A nanobody against a phage integrase SAM-like domain-containing protein

The starting design is a nanobody of 118 residues that sits against a short stretch of sheet, the end of a helix and the C-terminal tail of its target, a phage integrase SAM-like domain-containing protein from Chitinophaga skermanii. All structures and binding outcomes here come from computation, not from measurement.

Target sequence: MHTTIFKEIWQRDIMPLQGTTIKTQTRQLTNEIVAVTGTHLTRISSNHRESSIPYEKFEIVFNELLKNGTITRKQIDTLNKSIHPKIRAASIMMAVFVKVKGTHYIHETGELVWLDSF

Starting design: QVQLVESGGGLVQAGGSLRLSCAASRSVSGVISVGWYRQAPGKQRELVADILGRRKFNYADSVKGRFTIARDNAKNTAYLQMNSLKPEDTAVYYCNAQVVSGGLVSLWGQGTQVTVSS

Predicted complex (target, then binder):
């Protein structure tokens, strides 16, 4: 299956996060993005713990967002359990997706929306 | 300036059907939602139906099973199919779009009157 649109989004919007600090949406917890490669995003959490999140987890989440037009942190958590279940990263993954052009986070409902044309 | 223009309102007997149209004067990017609200005399404006993102359809309980929202992206148009109309559906119906354009912006149409006679 070809998922070349997410490779382009990864390169355009996610890889430039390397060297920046972003905050989770609900608790505003700081995460330092120390590396973003073609295969992983590596961050230091507010608890000063380093972890890496595989590209494939982001891709599965993006495909669900594109399919449904919206996604919540709980849905990300459910998808995370289906691959690499020991890597639990829903809050940081949402914070990363909020930086993707074409998304909008609704704080009142916790939904990330893939913006459309009308 | 993008304008939303409603059409298709009118007088109809109870049990009848109407289809409302909402046309945008040009394509709108950054759309969170497109939908319909209504306001009866002496009442607050209420959500009737909307489409959040691409595929999340929401309906007021009072219209579920009777009304269907749809859109045609090629025509920059949204529709509200109203079946099994009741006198209680009598109201001015407004098209609405929620848009990200430097911030959150609501676009409203001028409204179209729907009157359901008993």
């Amino acid at each position: 299956m070809h998922t070349t649109i997410f490779k382009e989004i990864w390169q355009r919007d996610i890889m430039p996060l390397q060297g920046t600090t972003i905050k989770t949406q609900t608790r505003q917890l700081t995460n330092e993005i120390v590396a973003v490669t073609g295969t992983h995003l590596t961050r230091i959490s507010s608890n000063h713990r380093e972890s890496s999140i595989p590209y494939e987890k982001f891709e599965i989440v993006f495909n669900e967002l594109l399919k449904n037009g919206t996604i919540t942190r709980k849905q990300i958590d459910t998808l995370n359990k289906s691959i690499h279940p020991k890597i639990r990263a829903a809050s940081i993954m949402m914070a990363v997706f909020v930086k993707v052009k074409g998304t909008h986070y609704i704080h009142e409902t916790g939904e990330l929306v893939w913006l459309d044309s009308f | 300036q993008v304008q939303l223009v409603e059409s298709g309102g009118g007088l109809v007997q109870a049990g009848g059907s109407l289809r409302l149209s909402c046309a945008a004067s040009r394509s709108v990017s950054g759309v969170i939602s497109v939908g319909w609200y209504r306001q009866a005399p002496g009442k607050q404006r209420e959500l009737v139906a909307d489409i959040l993102g691409r595929r999340k359809f929401n309906y007021a309980d009072s219209v579920k099973g009777r009304f269907t929202i749809a859109r045609d992206n090629a025509k920059n148009t949204a529709y509200l199919q109203m079946n099994s109309l009741k006198p209680e559906d009598t109201a001015v119906y407004y098209c609405n779009a929620q848009v990200v354009s430097g911030g959150l912006v609501s676009l409203w149409g001028q409204g179209t009157q729907v009157t359901v006679s008993s």

Residues are numbered sequentially along each chain, without an antibody numbering scheme. The binder's CDR1 runs along the target's tail, making backbone hydrogen bonds to D116 and F118, and its framework residues A24, N76 and A78 gather around F118. The binder's I32 and L52 lie on a largely nonpolar target patch formed by T70, H104, I106, V113 and L115, whose edge CDR3 also reaches. Salt bridges join binder K56 to target E111 and binder R71 to target D116.

Each design is built on the best so far, called the incumbent, and compared with it. The starting design holds that place first.

After L52I in CDR2, the binder is predicted to bind as before. Leucine touches the target's T70, I106 and V113, while isoleucine keeps T70 and V113 but misses I106. Nearby, binder K56 gains contact with T70 and binder I32 loses V113. The patch seems to accept either nonpolar shape, and L52 stays.

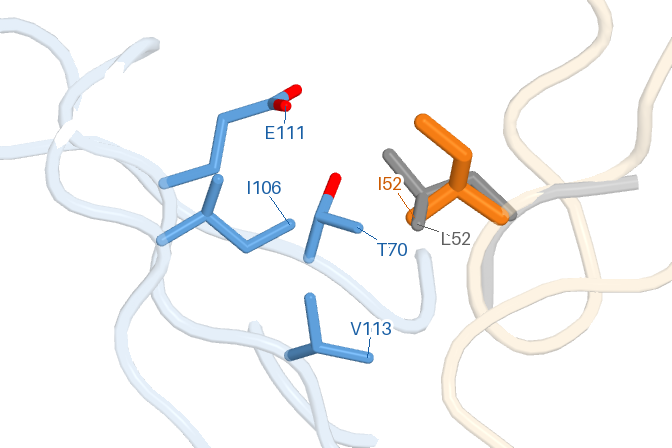
L52I beside T70, I106, E111 and V113, with the old side chain gray, the new one orange and target residues blue. The close-ups each come from a single predicted structure, whose polar contacts are dashed; the description keeps to bonds found in a majority of the models.

Predicted affinity after S27G in CDR1 stands level with that of the incumbent. Serine only grazes the target's S117 and F118, and glycine grazes F118 alone. There is apparently little to lose here, and the incumbent is unchanged.

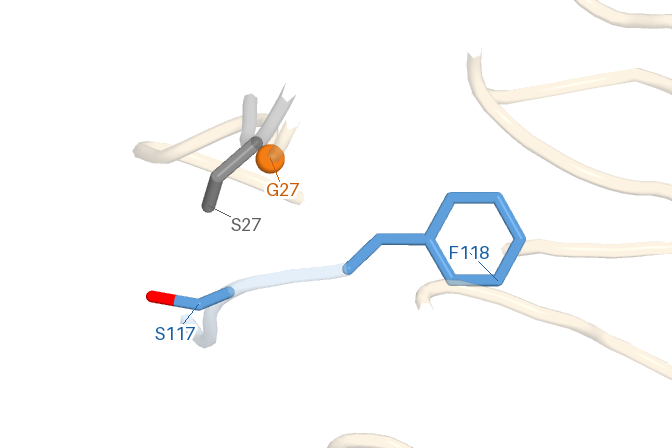
S27G near the target's S117 and F118.

With R26G/G30P applied in CDR1, modelled binding is greatly reduced, and the pair is dropped. The binder can no longer be placed reliably, so its new contacts are unknown. R26 only brushes the target's F118, but G30 makes a backbone hydrogen bond with target D116. Proline lacks an amide hydrogen and restricts the backbone, so it could disrupt that pairing, though a looser loop from R26G may also contribute.

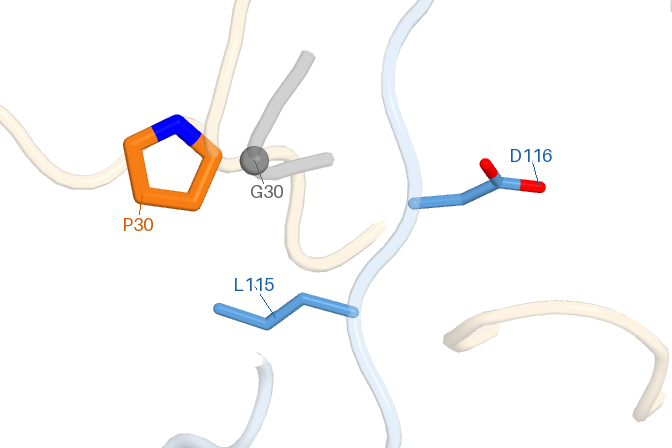
G30P with the target's L115 and D116.

After G53T in CDR2, the binder is expected to bind about as well as before. Glycine lies loosely against the target's G69, V113, W114 and D116. Threonine contacts G69 and V113 and hydrogen bonds to the G69 backbone. These additions bring no net gain, perhaps because fitting a side chain here has its own cost. G53 remains.

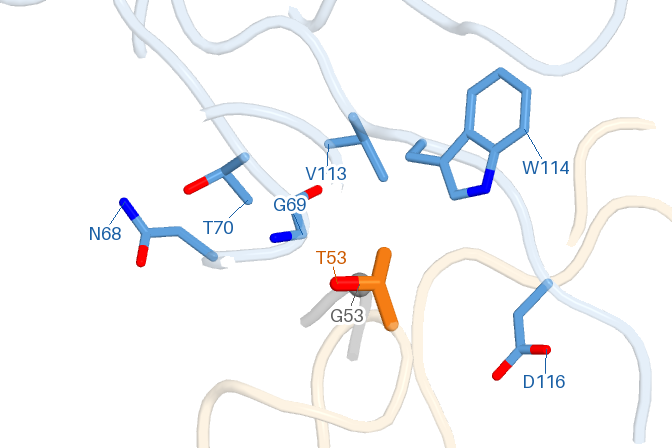
G53T among the target's N68, G69, T70, V113, W114 and D116.

Computed affinity after V100A in CDR3 matches that of the incumbent, which stays. Valine rests against the target's H104 and L115, which the shorter alanine hardly reaches. This contact at the rim of the patch seems to contribute little.

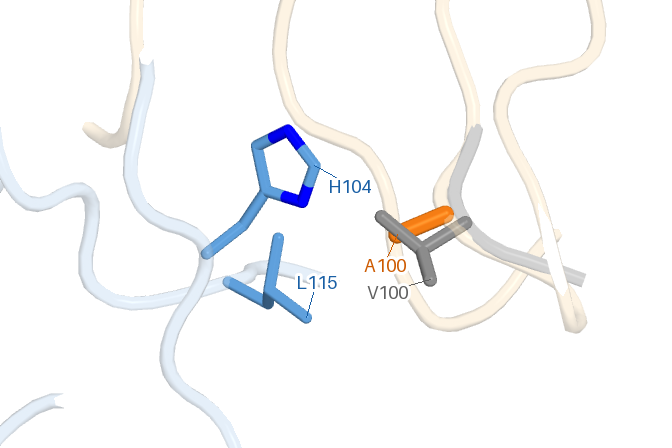
V100A next to the target's H104 and L115.

With G30V/G53I applied, binding is predicted to fall sharply, and no dependable complex emerges. Two glycines, one pairing with the backbone of target D116 and one lying close to target G69 and V113, become nonpolar residues branched at the beta carbon. Crowding or backbone strain is plausible at either site. Both replacements are discarded.

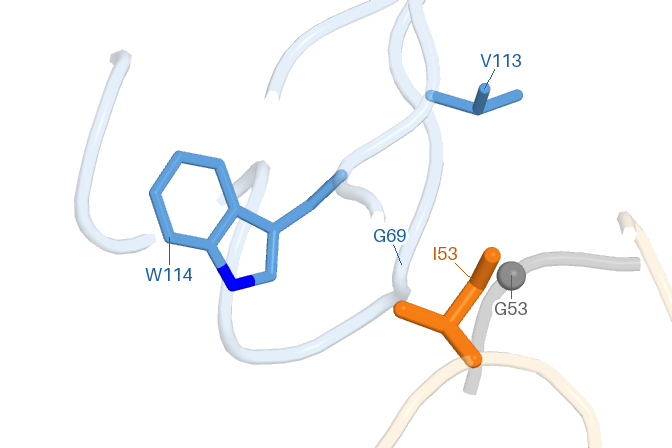
G53I with the target's G69, V113 and W114.

After S29P/V31L in CDR1, the binder likely binds as before, according to the model. Proline skims the target's D116 and S117 just as serine does. Leucine preserves the backbone bond to D116 and the contact with F118, and adds contacts with D116 and S117, while binder I32 slips off target V113. The loop evidently tolerates proline at this position, but neither replacement is kept.

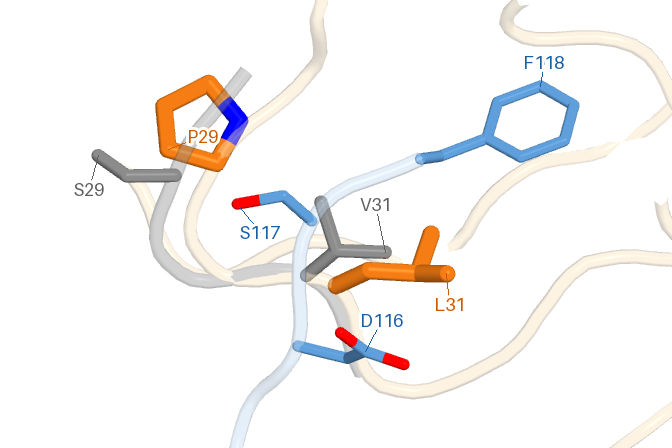
S29P and V31L along the target's D116, S117 and F118.

Predicted affinity after G53H stands below that of the incumbent. Like threonine, histidine touches the target's G69 and V113 and bonds to the G69 backbone, but this time binder L52 loses contact with V113. The larger ring probably makes room for itself at its neighbor's expense. Glycine stays.

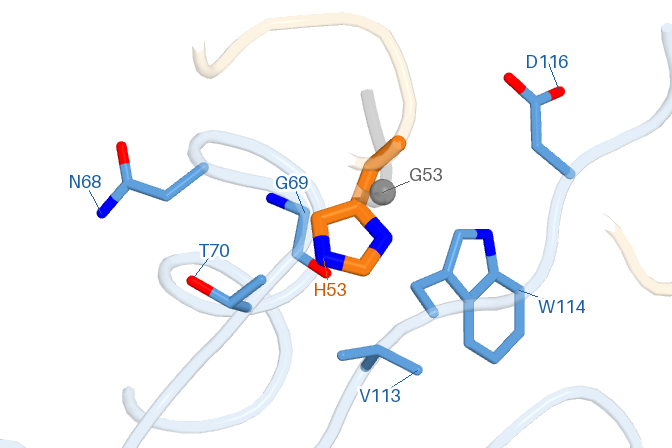
G53H among the target's N68, G69, T70, V113, W114 and D116.

With V31I/L52N applied, computed binding is much weaker, and the binder's position becomes uncertain. V31I slightly enlarges a residue that lies against target F118. L52N brings a polar amide to where leucine covers target T70, I106 and V113. Burying that amide without partners is a plausible penalty, although the two effects cannot be separated. The design is set aside.

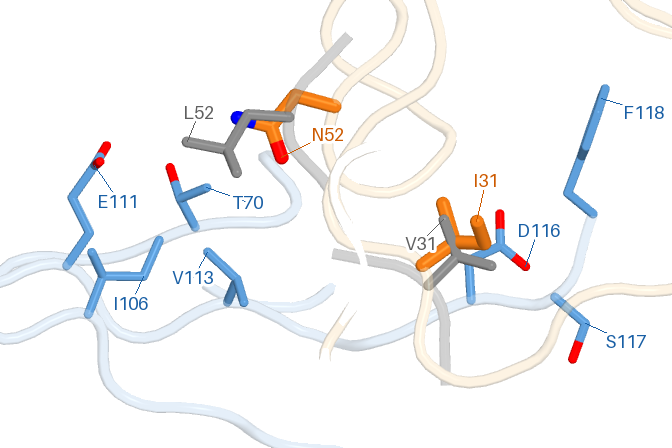
V31I and L52N with the target's T70, I106, E111, V113, D116, S117 and F118.

After R54H/R55T in CDR2, the binder is expected to bind much as it did. Position 54 trades contact with target G69 for a hydrogen bond to target D116. Position 55 stays against target N68 and gains a bond to its backbone. Neither arginine appears essential, yet the new bonds offer no advantage, so the incumbent remains.

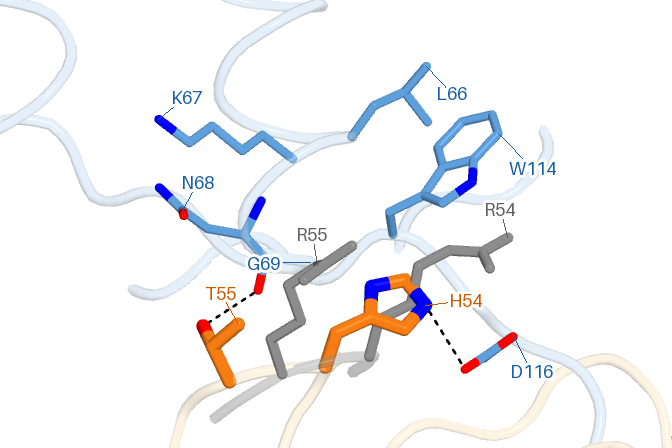
R54H and R55T near the target's L66, K67, N68, G69, W114 and D116.

Modelled affinity after L52V/K56I in CDR2 falls below that of the incumbent, with no trustworthy placement of the binder. Valine shortens the side chain covering target T70, I106 and V113, and isoleucine cannot form lysine's salt bridge with target E111. Either loss could explain the result, and neither replacement goes forward.

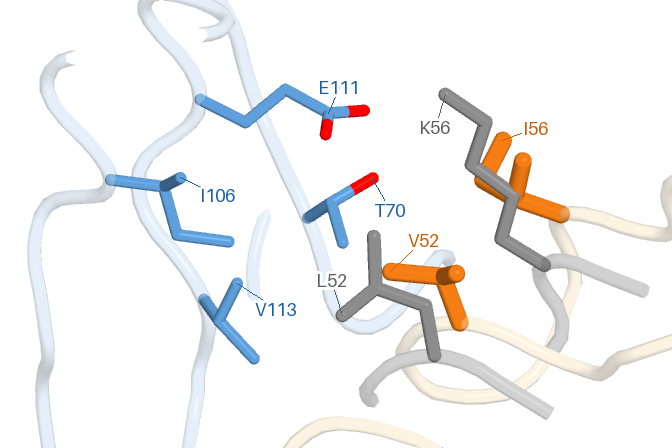
L52V and K56I with the target's T70, I106, E111 and V113.

With G30N/I32L applied in CDR1, binding is predicted to be enhanced. Asparagine keeps the backbone bond to target D116 and adds contact with target L115. Leucine touches the same target residues as isoleucine, H104, V113 and L115, but with a different shape. In CDR2, R54 gains a bond to the L115 backbone and K56 reaches target T70. A snugger fit may be responsible, though the credit belongs to the pair. This design becomes the incumbent.

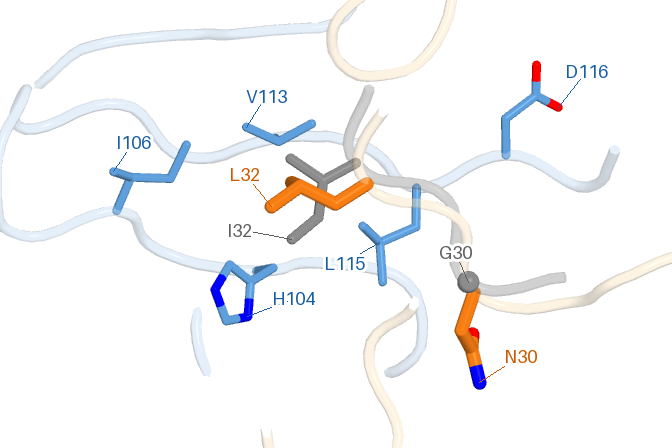
G30N and I32L against the target's H104, I106, V113, L115 and D116.

After V28I/L104T, in CDR1 and CDR3, the binder is predicted to bind like the new incumbent. Isoleucine retains the backbone bond to target F118 and leans on that residue as well. The binder's position 104 now only skims target H104, whether leucine or threonine. Both sites seem permissive, and the pair is not adopted.

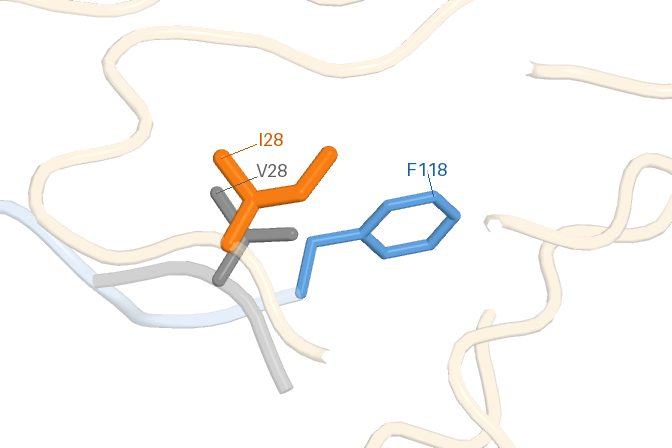
V28I beside the target's F118.

Computed affinity after G53R stands below the incumbent's. Arginine reaches the target's G69, V113 and W114 and bonds to the W114 backbone, and binder R54 forms a salt bridge with target D116. However, binder L52 comes away from target I106 and V113, and binder V31 from target S117. As with histidine, a large residue here seems to cost more in displaced packing than it earns. G53 is retained.

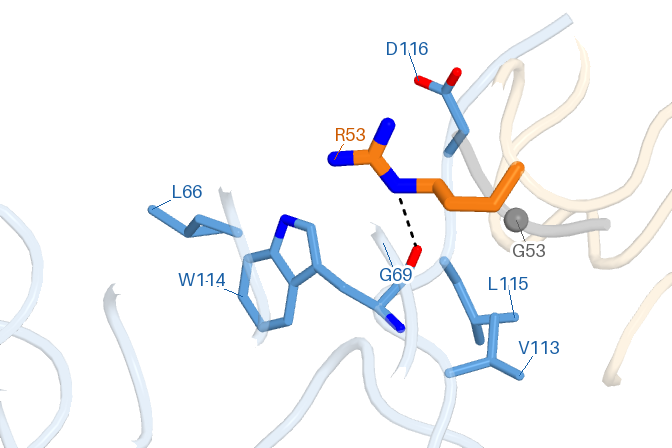
G53R among the target's L66, G69, V113, W114, L115 and D116.

With L32E applied, modelled binding is greatly reduced. Glutamate still touches the target's H104, V113 and L115, adds I106 and even hydrogen bonds to H104. But a carboxylate gives up favorable interactions with water when it enters a nonpolar patch, and that bond probably cannot repay the cost. L32 stays.

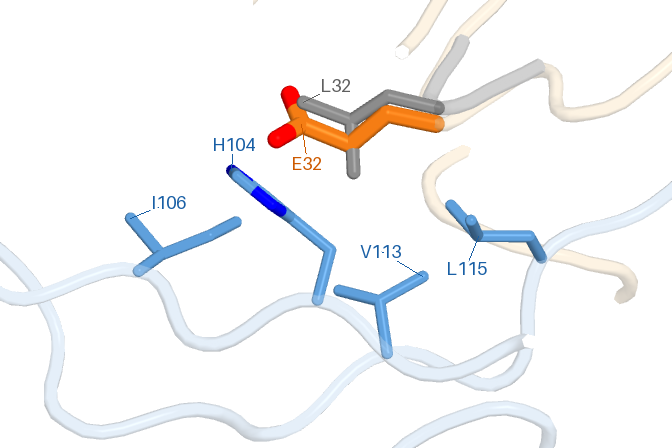
L32E against the target's H104, I106, V113 and L115.

After G53D/R55F in CDR2, the binder is expected to bind far more loosely. Aspartate makes only glancing contact with the target's G69, T70 and V113. Phenylalanine loses arginine's bond to the backbone of target K67 and hardly touches N68. A poorly compensated charge near V113 and a weaker hold on the helix end are both possible causes. The pair is rejected.

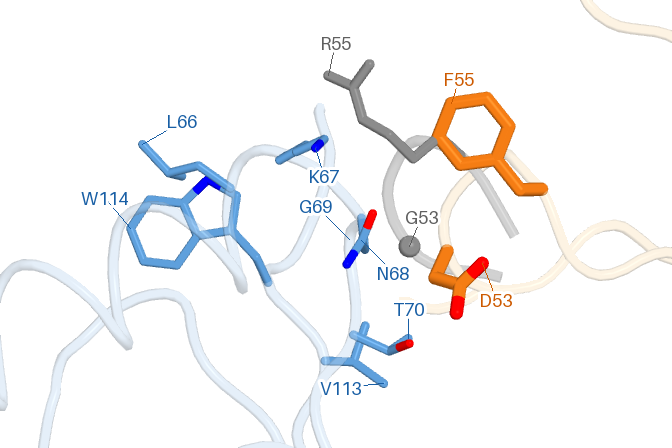
G53D and R55F near the target's L66, K67, N68, G69, T70, V113 and W114.

Predicted affinity after R54G in CDR2 stands above that of the incumbent. Arginine lies along the target's W114, L115 and D116 and bonds to the L115 backbone. Glycine gives this up and merely brushes D116, while binder R55 settles against target G69. The contacts alone do not explain the gain, but glycine may relax the loop or spare the cost of immobilizing a long side chain. This design becomes the incumbent.

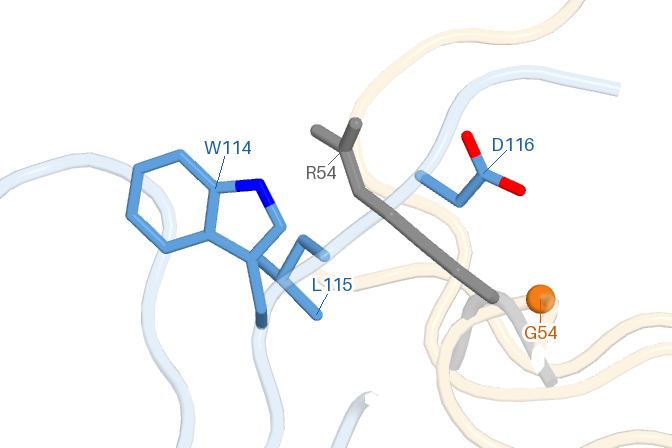
R54G beside the target's W114, L115 and D116.

With V28I/G54K applied, computed binding is reduced. Isoleucine maintains the backbone bond to target F118. Lysine contacts target D116 without forming a salt bridge, and binder R55 loses target G69. Since V28I was tolerated in an earlier pair, the return of a long side chain at 54 is the likelier cause, though this is not isolated. The incumbent stands.

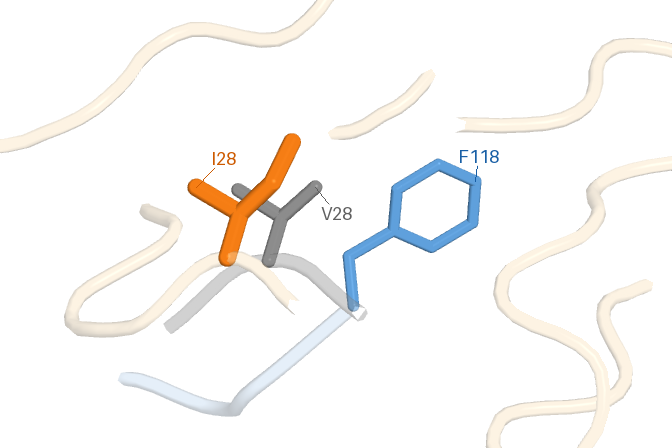
V28I next to the target's F118.

The best design overall carries G30N/I32L/R54G. It is predicted to bind far better than the starting design, with moderate confidence in the modelled interface.

Final design: QVQLVESGGGLVQAGGSLRLSCAASRSVSNVLSVGWYRQAPGKQRELVADILGGRKFNYADSVKGRFTIARDNAKNTAYLQMNSLKPEDTAVYYCNAQVVSGGLVSLWGQGTQVTVSS

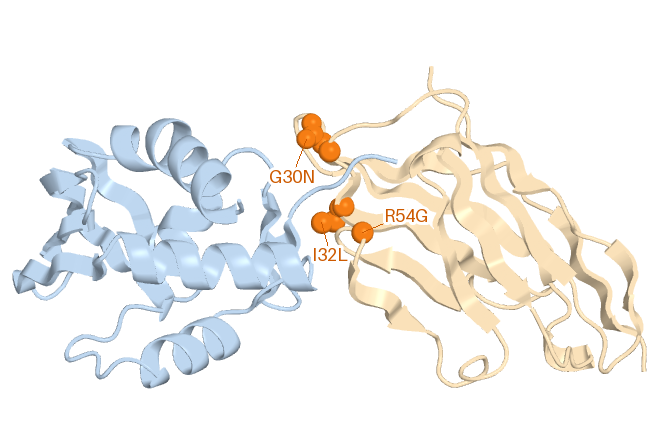
The final complex, with the target pale blue, the binder pale orange and side chains that differ from the start as orange spheres.

The predictions favor a binder that holds the target's tail while covering the adjacent nonpolar patch. Binder residues 28, 30 and 31 pair with the backbone of target D116 and F118, and A24, V31, V34, R71, N76 and A78 surround F118. Asparagine at 30 with leucine at 32 is the preferred combination, whereas designs with proline or valine at 30 fare badly, each alongside another replacement. The target's I106, V113 and L115 call for nonpolar side chains, leucine or isoleucine, at binder positions 32 and 52. The salt bridges from binder K56 to target E111 and binder R71 to target D116 persist, although neither is tested alone.

In CDR2 the predictions favor glycine at 54 and a small residue, glycine or threonine, at 53, with arginine or threonine at 55 to hydrogen bond to the backbone at the target's helix end. Binder positions 27, 28, 29, 100 and 104 tolerate the replacements tried. The clearest things to avoid are a negative charge at 32 and bulk at 53, both of which lower predicted affinity even while adding a hydrogen bond.